# Designing a minibinder against a Corynebacterium YbjN domain-containing protein

The target is a YbjN domain-containing protein from Corynebacterium, or possibly one domain of it. Its binding site spans a helix, the loop leading into it and neighbouring strands.

Target sequence: MTTDSNSATIPTPKPIPVTIDRISLIMKEFGIDLSIADEQGTGSQVASANLNGHHVMFAVIGSVLIVRADRATEMPVSDGNPAWHLACNQVNCFNFAAKAVVVDRTDNIVIRAEKDVPIAAGLNDIQLSAMLKNAIDHVLAIQDAVANAGKEIG

Starting minibinder, 87 residues: GVFTLQISRFVEGDEDDANEIRDKLAADFADNPLVSISVAYRSSSGYIIVIEIRIPGVESEEERKAAYERARELASRLILALRKIRQ

Modelled complex:
């Protein structure tokens, strides 16, 4: 395998590290202001906003960007009703762009749609902008799919 | 075929914290061969407990309906058991 390439003759933008600050700037160009929970002295930063009634969150954890959309339901966890678990299971069997899970750490069931994006190699601004649009579209589409599956089950 | 259903719980902390929860659930469901409980690394902040219900022998539509209802009953018990551990 040759490692010598003519990349110097190809005018491509250089990838740079993905950070919450870069994500926030690009999202602002989309017209969306993120709230940043900056834990000073820690390895975690989280940025979030409400989009179409979903709590959307971005977290950079090591070499992975987590893009997440949470939707609160009116079903109490104490009911022991697995309808939303079954809905998530059905959606996950047929959709591979993102995954759906039930979060049961609050009083009511929360449906979480989540996509993990590898970012170790970095992304230029064009790549990061496109990736953010696609990841957000995917997690919101999964939320719609789970909502529809839940109507069928329950 | 096999009917499967996963229920998961993120546990903040180290592997010992997650294993403690796994062991409590396993004790309550130790005699049920349809339920398996495992712990997987998720991130530097924690682990995920993966509970899998697997019902084999699903070949007909009647068997599929029966497996679905059995999985629903087991899942309900598991959801409530998980809730108690967090109390």
């Amino acid at each position: 395998m040759t490692t010598d390439s003519n990349s110097a003759t190809i005018p491509t933008p250089k990838p740079i590290p993905v950070t919450i600050d870069r994500i926030s700037l690009i999202m602002k160009e989309f017209g969306i202001d993120l709230s940043i929970a900056d834990e000073q002295g820690t390895g975690s930063q989280v940025a979030s906003a409400n989009l179409n009634g979903h709590h959307v969150m971005f977290a950079v954890i090591g070499s992975v960007l987590i893009v997440r959309a949470d939707r609160a339901t009116e079903m109490p966890v104490s009911d022991g009703n697995p309808a939303w678990h079954l809905a998530c299971n059905q959606v996950n069997c047929f959709n591979f762009a993102a995954k759906a899970v039930v979060v049961d750490r609050t009083d009511n069931i929360v449906i979480r749609a989540e996509k993990d994006v590898p970012i170790a190699a970095g992304l230029n601004d064009i790549q990061l902008s496109a990736m953010l649009k696609n990841a957000i579209d995917h997690v919101l589409a999964i939320q719609d799919a789970v909502a529809n599956a839940g109507k069928e089950i329950g | 075929g096999v009917f499967t259903l996963q229920i998961s719980r993120f546990v903040e902390g180290d592997e010992d914290d997650a294993n403690e929860i796994r062991d409590k659930l396993a004790a309550d469901f130790a005699d049920n061969p349809l339920v398996s409980i495992s712990v997987a690394y998720r991130s530097s902040s924690g682990y995920i407990i993966v509970i899998e219900i697997r019902i084999p022998g699903v070949e007909s539509e009647e068997e599929r309906k029966a497996a679905y209802e059995r999985a629903r009953e087991l899942a309900s018990r598991l959801i409530l058991a998980l809730r108690k551990i967090r109390q």

At the outset, the binder's first strand lies against target H85, L86 and N89, while its second helix covers target G80 and P82. Each step mutates the working design, the best binder so far, and is compared with it. All structures and outcomes here are computed predictions, untested by experiment.

## The first strand and first helix

What does L5Y do in the binder's first strand?

It is expected to reduce affinity greatly. The leucine rests against target H85, L86 and N89, whereas with tyrosine the binder cannot be placed reliably. The larger, rigid ring probably fits poorly against this helix.

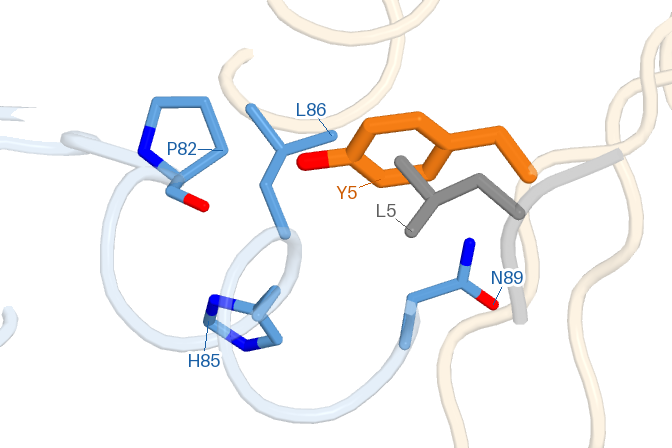
L5Y laid onto the earlier pose, with the old side chain gray, the new one orange and target P82, H85, L86 and N89 blue. Each close-up shows one of several predicted models, with close polar atoms joined by dashes; the description keeps to bonds found in a majority of the models.

What about A26E, in the first helix?

This mutation is expected to reduce affinity. Neither alanine nor glutamate keeps a contact with the target, so the interface does not explain the result.

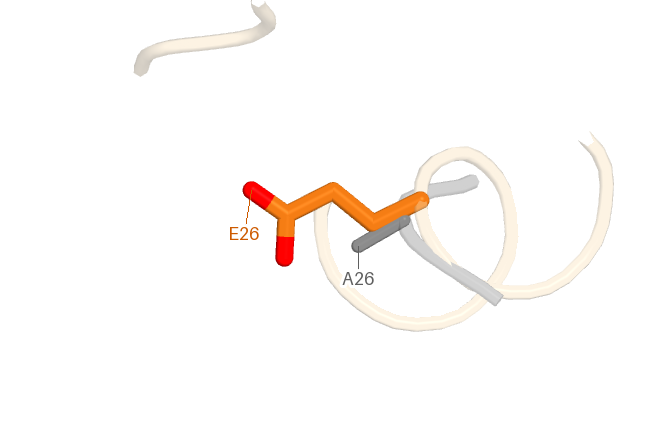
A26E, with no target residue near enough to be drawn.

## The second and third strands and their loop

How does S44A/I48D, in the loop and third strand, fare?

The pair is expected to enhance affinity greatly and is carried into the working design. Neither original residue has a lasting target contact. Now binder A44 sits against target V64, a suitably nonpolar partner, and its backbone hydrogen-bonds to target D116. Binder D48 only grazes target V101.

The binder also shifts: its Q6 replaces T4 in bonding to target N89, its I7 reaches target L86, and its R9 reaches target V102. Neither mutation can be credited alone.

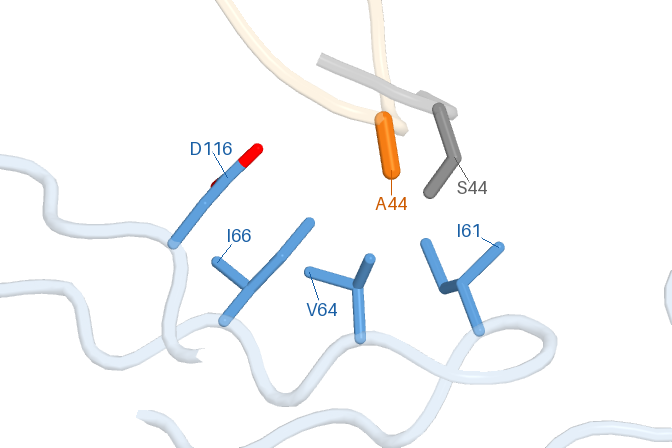
S44A near target I61, V64, I66 and D116, with the old binder laid onto the new pose.

What happens when R42E reverses a charge on the second strand?

The reversal is expected to reduce affinity sharply. Arginine lies along target K99 and V101, while glutamate instead forms salt bridges with target R68, R105 and R112. The binder moves, losing the contacts its Q6, I7 and R9 have just gained. The charge pairing may pull it into a poorer overall fit.

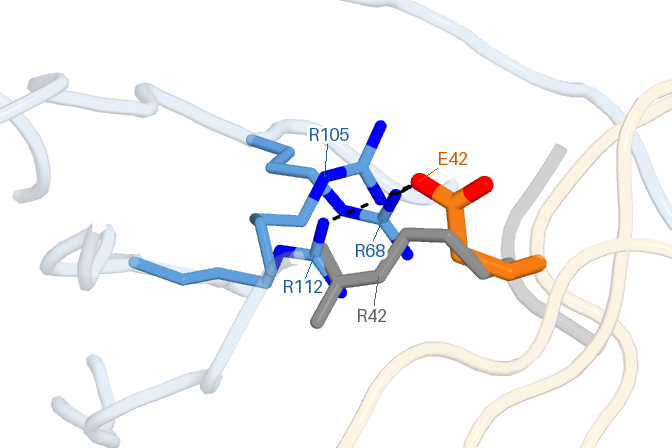
R42E with target R68, R105 and R112, the old binder laid onto the new pose.

## The first strand, second helix and tail

What follows from I7M/F10Y, both in the first strand?

Together they are expected to reduce affinity greatly. Binder I7 touches target H85 and L86, but methionine keeps only H85. Binder F10 meets target V101 and makes backbone hydrogen bonds with V102 and D104. Tyrosine adds contact with target V103 but loses the D104 bond. Looser packing and poorer strand pairing could both contribute.

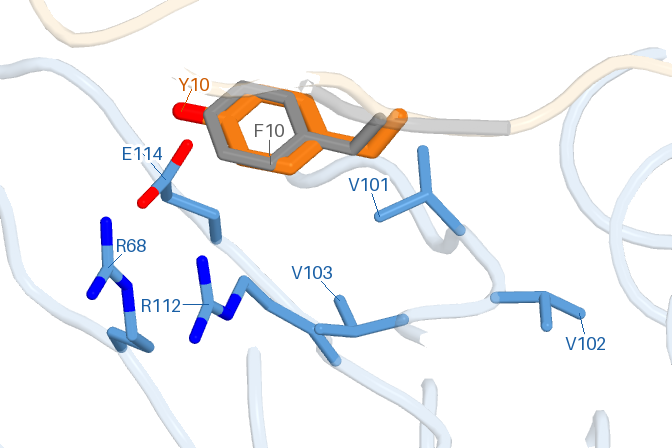
F10Y beside target V101, V102, V103, R112 and E114.

How does D48V/R86V, in the third strand and tail, compare?

This step is expected to reduce affinity by a wide margin. Binder R86 forms a salt bridge with target D104 and a backbone hydrogen bond with target R105, despite the latter's like charge. Neither new valine holds a target contact, and the binder slips back toward its starting contacts with target L86 and N89. Either mutation could be responsible.

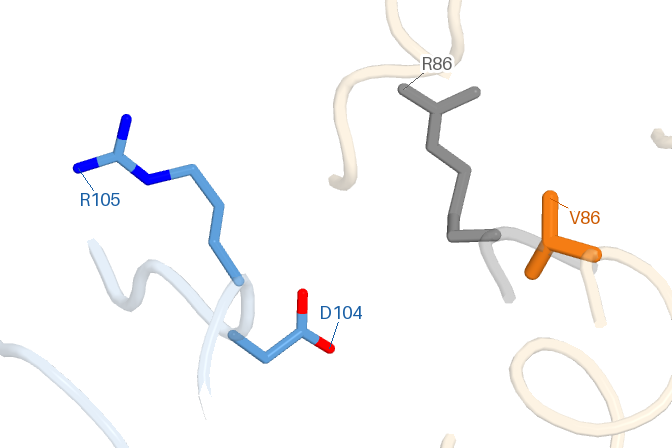
R86V with target D104 and R105.

What does L5A do on the first strand?

It is expected to reduce affinity greatly. Leucine nestles against target L86, which alanine scarcely reaches. Taken with L5Y, this suggests that the position needs nonpolar bulk of about leucine's size and shape.

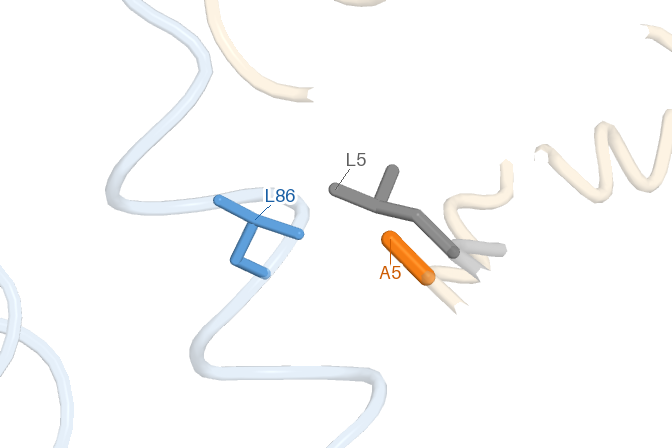
L5A opposite target L86.

And I7Q/R72S, in the first strand and second helix?

The combination is expected to reduce affinity steeply, and no dependable binding arrangement emerges. Glutamine puts a polar amide where isoleucine meets target H85 and L86. Serine is probably too short to replace binder R72, which leans on target P82 and hydrogen-bonds to N81 and the backbone of G154. Their separate effects are unknown.

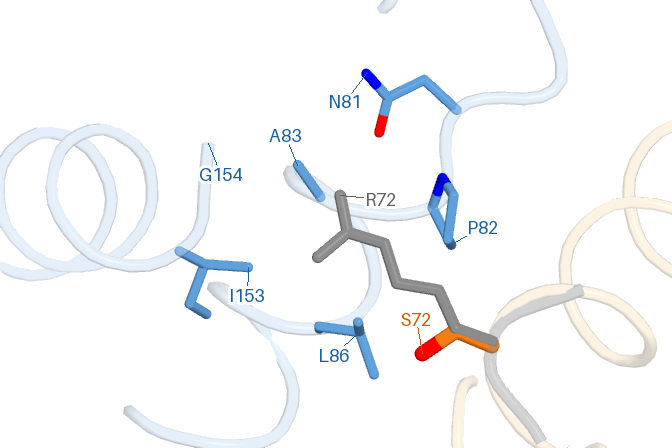
R72S laid onto the earlier pose, near target N81, P82, I153 and G154.

What comes of L5R/F10M in the first strand?

These mutations are expected to reduce affinity greatly, leaving the binder's placement uncertain. Arginine brings a charge to the nonpolar contact with target L86, and methionine removes the aromatic ring beside target V101. Either could plausibly unsettle the strand.

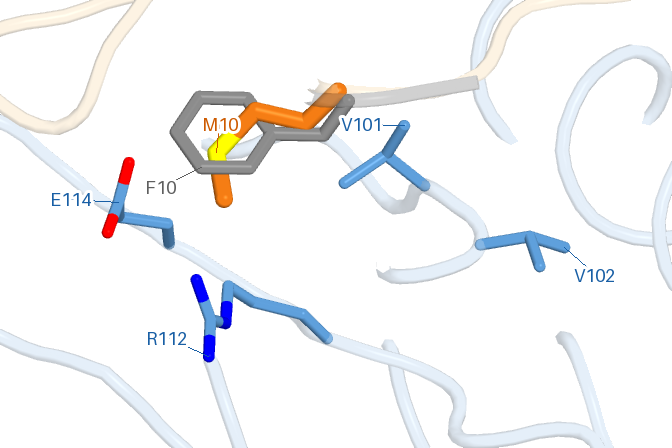
F10M laid onto the earlier pose, near target V101, V102, R112 and E114.

What is the effect of R86M in the tail?

It is expected to reduce affinity. Uncharged methionine cannot form the salt bridge with target D104, and the position loses its hold on R105 too. A new salt bridge from binder E12 to target R105 apparently does not compensate. The drop is smaller than with D48V/R86V, hinting that binder D48 matters, although the replacements at position 86 differ.

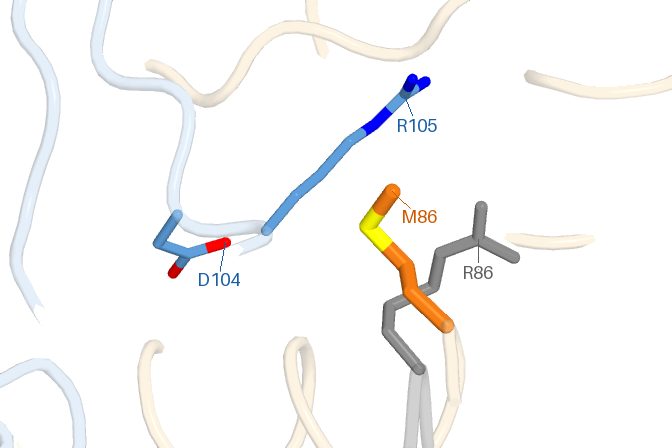
R86M with target D104 and R105.

How does the first strand respond to I7T/R9Y?

The pair is expected to reduce affinity greatly. Threonine still touches target L86 but trades isoleucine's packing against H85 for a hydrogen bond to its backbone. Tyrosine replaces arginine's salt bridge to target D104 with a hydrogen bond and no longer reaches V102. Binder F10 also loses its backbone bond to target V102. The new hydrogen bonds seem a poor exchange for packing, charge pairing and strand pairing.

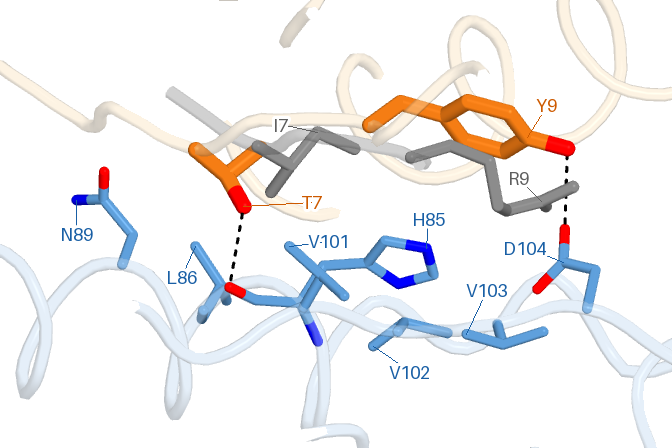
I7T/R9Y with target H85, L86, N89, V102 and D104.

What about Q6R/R22K, in the first strand and first helix?

This step is expected to reduce affinity. Binder Q6 makes a backbone hydrogen bond to target N89, whereas arginine merely rests against that residue. Position 22 has no persistent target contact either way. The lost bond is a plausible cause, though an effect of R22K cannot be excluded.

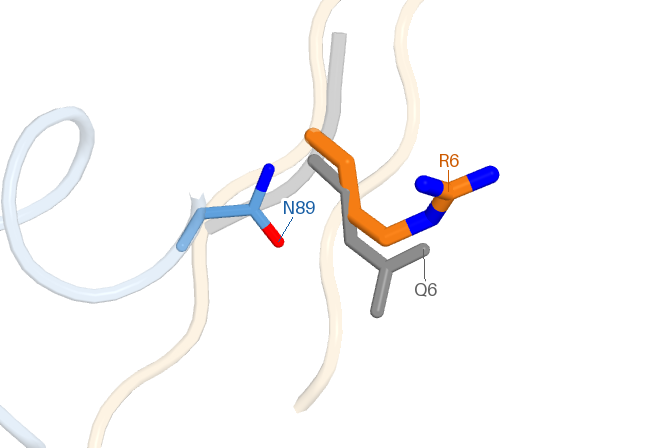
Q6R beside target N89.

What does F10Y/L78V do across the first strand and second helix?

It is expected to reduce affinity. Tyrosine again gains target V103 and gives up the backbone bond to D104, and binder R86 loses its salt bridge to that aspartate. Neither residue at position 78 engages the target steadily. Both steps containing F10Y loosen contacts around target D104, but neither isolates the tyrosine.

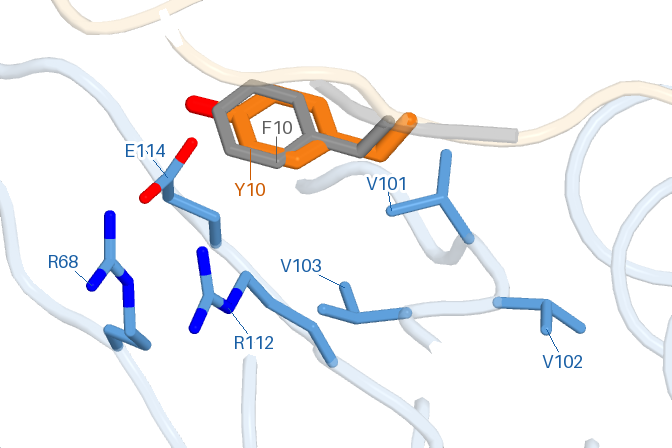
F10Y among target R68, V101, V102, V103 and E114.

## The strands and loop facing the target's sheet

How does S8F/S45T, in the first strand and the loop, turn out?

It is expected to leave affinity about the same, and the working design stays as it is. Binder S8 only brushes target H85 and V102, and phenylalanine adds equally faint contact with N89 and V101. Threonine retains a hydroxyl and the hydrogen bond that binder S45 makes to target R68. Contacts from binder R42 to target K99 and binder A44 to target V64 disappear with no clear net cost.

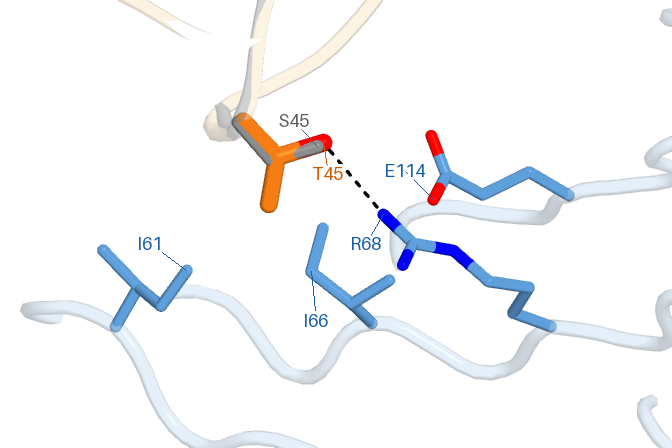
S45T with target I61, I66, R68 and E114.

And Y41L, on the second strand?

Affinity is expected to remain essentially unchanged, and the mutation is not kept. Tyrosine only skims target D116 and leucine has no regular partner, so there is probably little to lose.

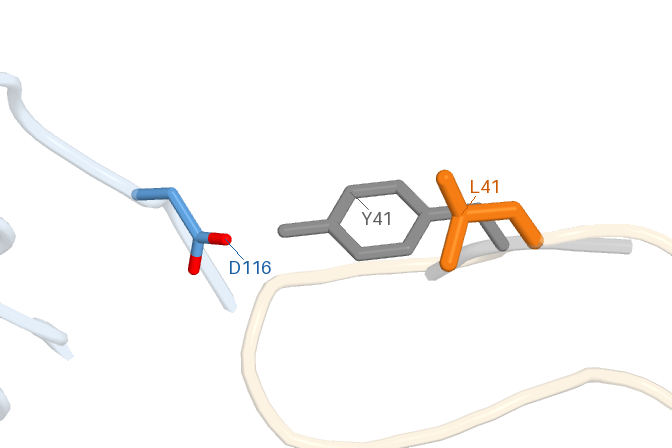
Y41L near target D116.

## The second helix and tail

What happens with I79Q in the second helix?

It is expected to reduce affinity greatly. Isoleucine fits against the rings of target P82 and H85, while the glutamine variant has no well-defined position on the target. A polar amide is probably costly to bury against those rings.

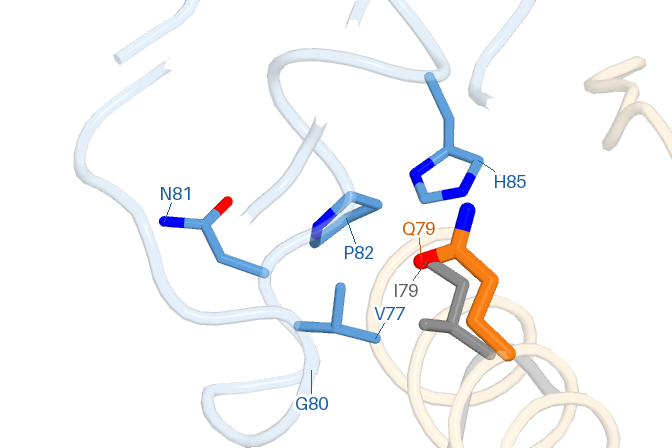
I79Q laid onto the earlier pose, near target V77, G80, P82 and H85.

How does I79T/R86N fare?

This pair is also expected to reduce affinity greatly. The smaller threonine keeps target H85 but loses P82, and asparagine preserves none of arginine's contacts with target D104 and R105. Since single mutations at each position are unfavourable, both may contribute.

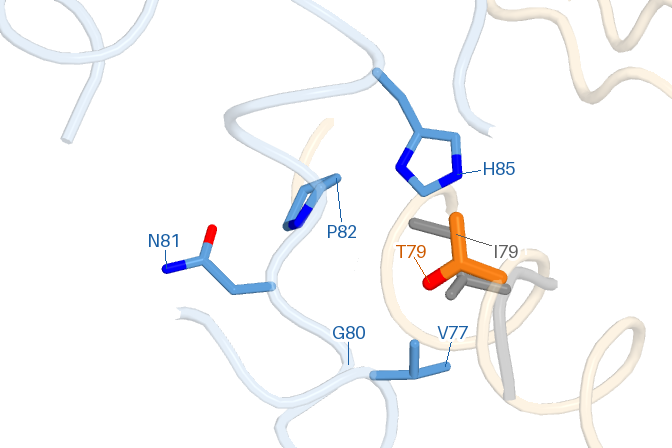
I79T with target V77, G80, P82 and H85.

## The second strand

What does R42F do here?

It is expected to enhance affinity greatly and joins the working design. Like arginine, phenylalanine lies against target K99 and V101, but it also contacts E114 and makes a backbone hydrogen bond to K99. Binder S43 now meets target E114 and binder F10 meets target V103, although some contacts go, including binder E12's salt bridge to target R112.

A neutral ring probably suits the valine and the hydrocarbon stems of the charged residues here. It may avoid both arginine's repulsion from nearby positive charges and glutamate's pull toward another pose.

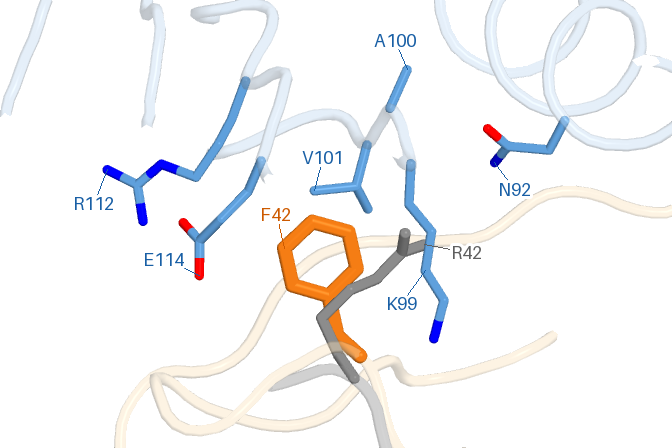
R42F with target K99, A100, V101, R112 and E114.

## The whole interface

The best design overall carries R42F/S44A/I48D, which together are expected to enhance affinity greatly over the start.

Final sequence: GVFTLQISRFVEGDEDDANEIRDKLAADFADNPLVSISVAYFSASGYDIVIEIRIPGVESEEERKAAYERARELASRLILALRKIRQ

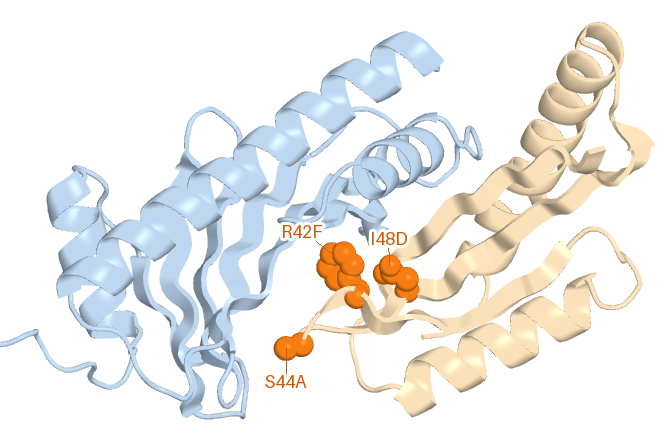
The final complex, with the target pale blue, the binder pale orange and side chains that differ from the start as orange spheres.

What does this target want from a binder?

Against target P82, H85 and L86, the predictions favour branched nonpolar side chains: leucine at binder position 5, isoleucine at 79 and, judging only from paired mutations, isoleucine at 7. Binder R72 adds hydrogen bonds beside this patch.

Along the target's strands, they favour phenylalanine at binder position 42 and the combination of A44 and D48. They also lean toward keeping binder F10, whose backbone pairs with target V102, and arginines at 9 and 86 near target D104. Of those three positions, only 86 is varied alone, and it is no longer among the final design's steady contacts. Binder positions 8, 41 and 45 appear tolerant of the substitutions tried.

The predictions argue against a much smaller or bulkier residue at binder position 5, polar residues facing the target's helix, and glutamate at position 42, even though it forms new salt bridges.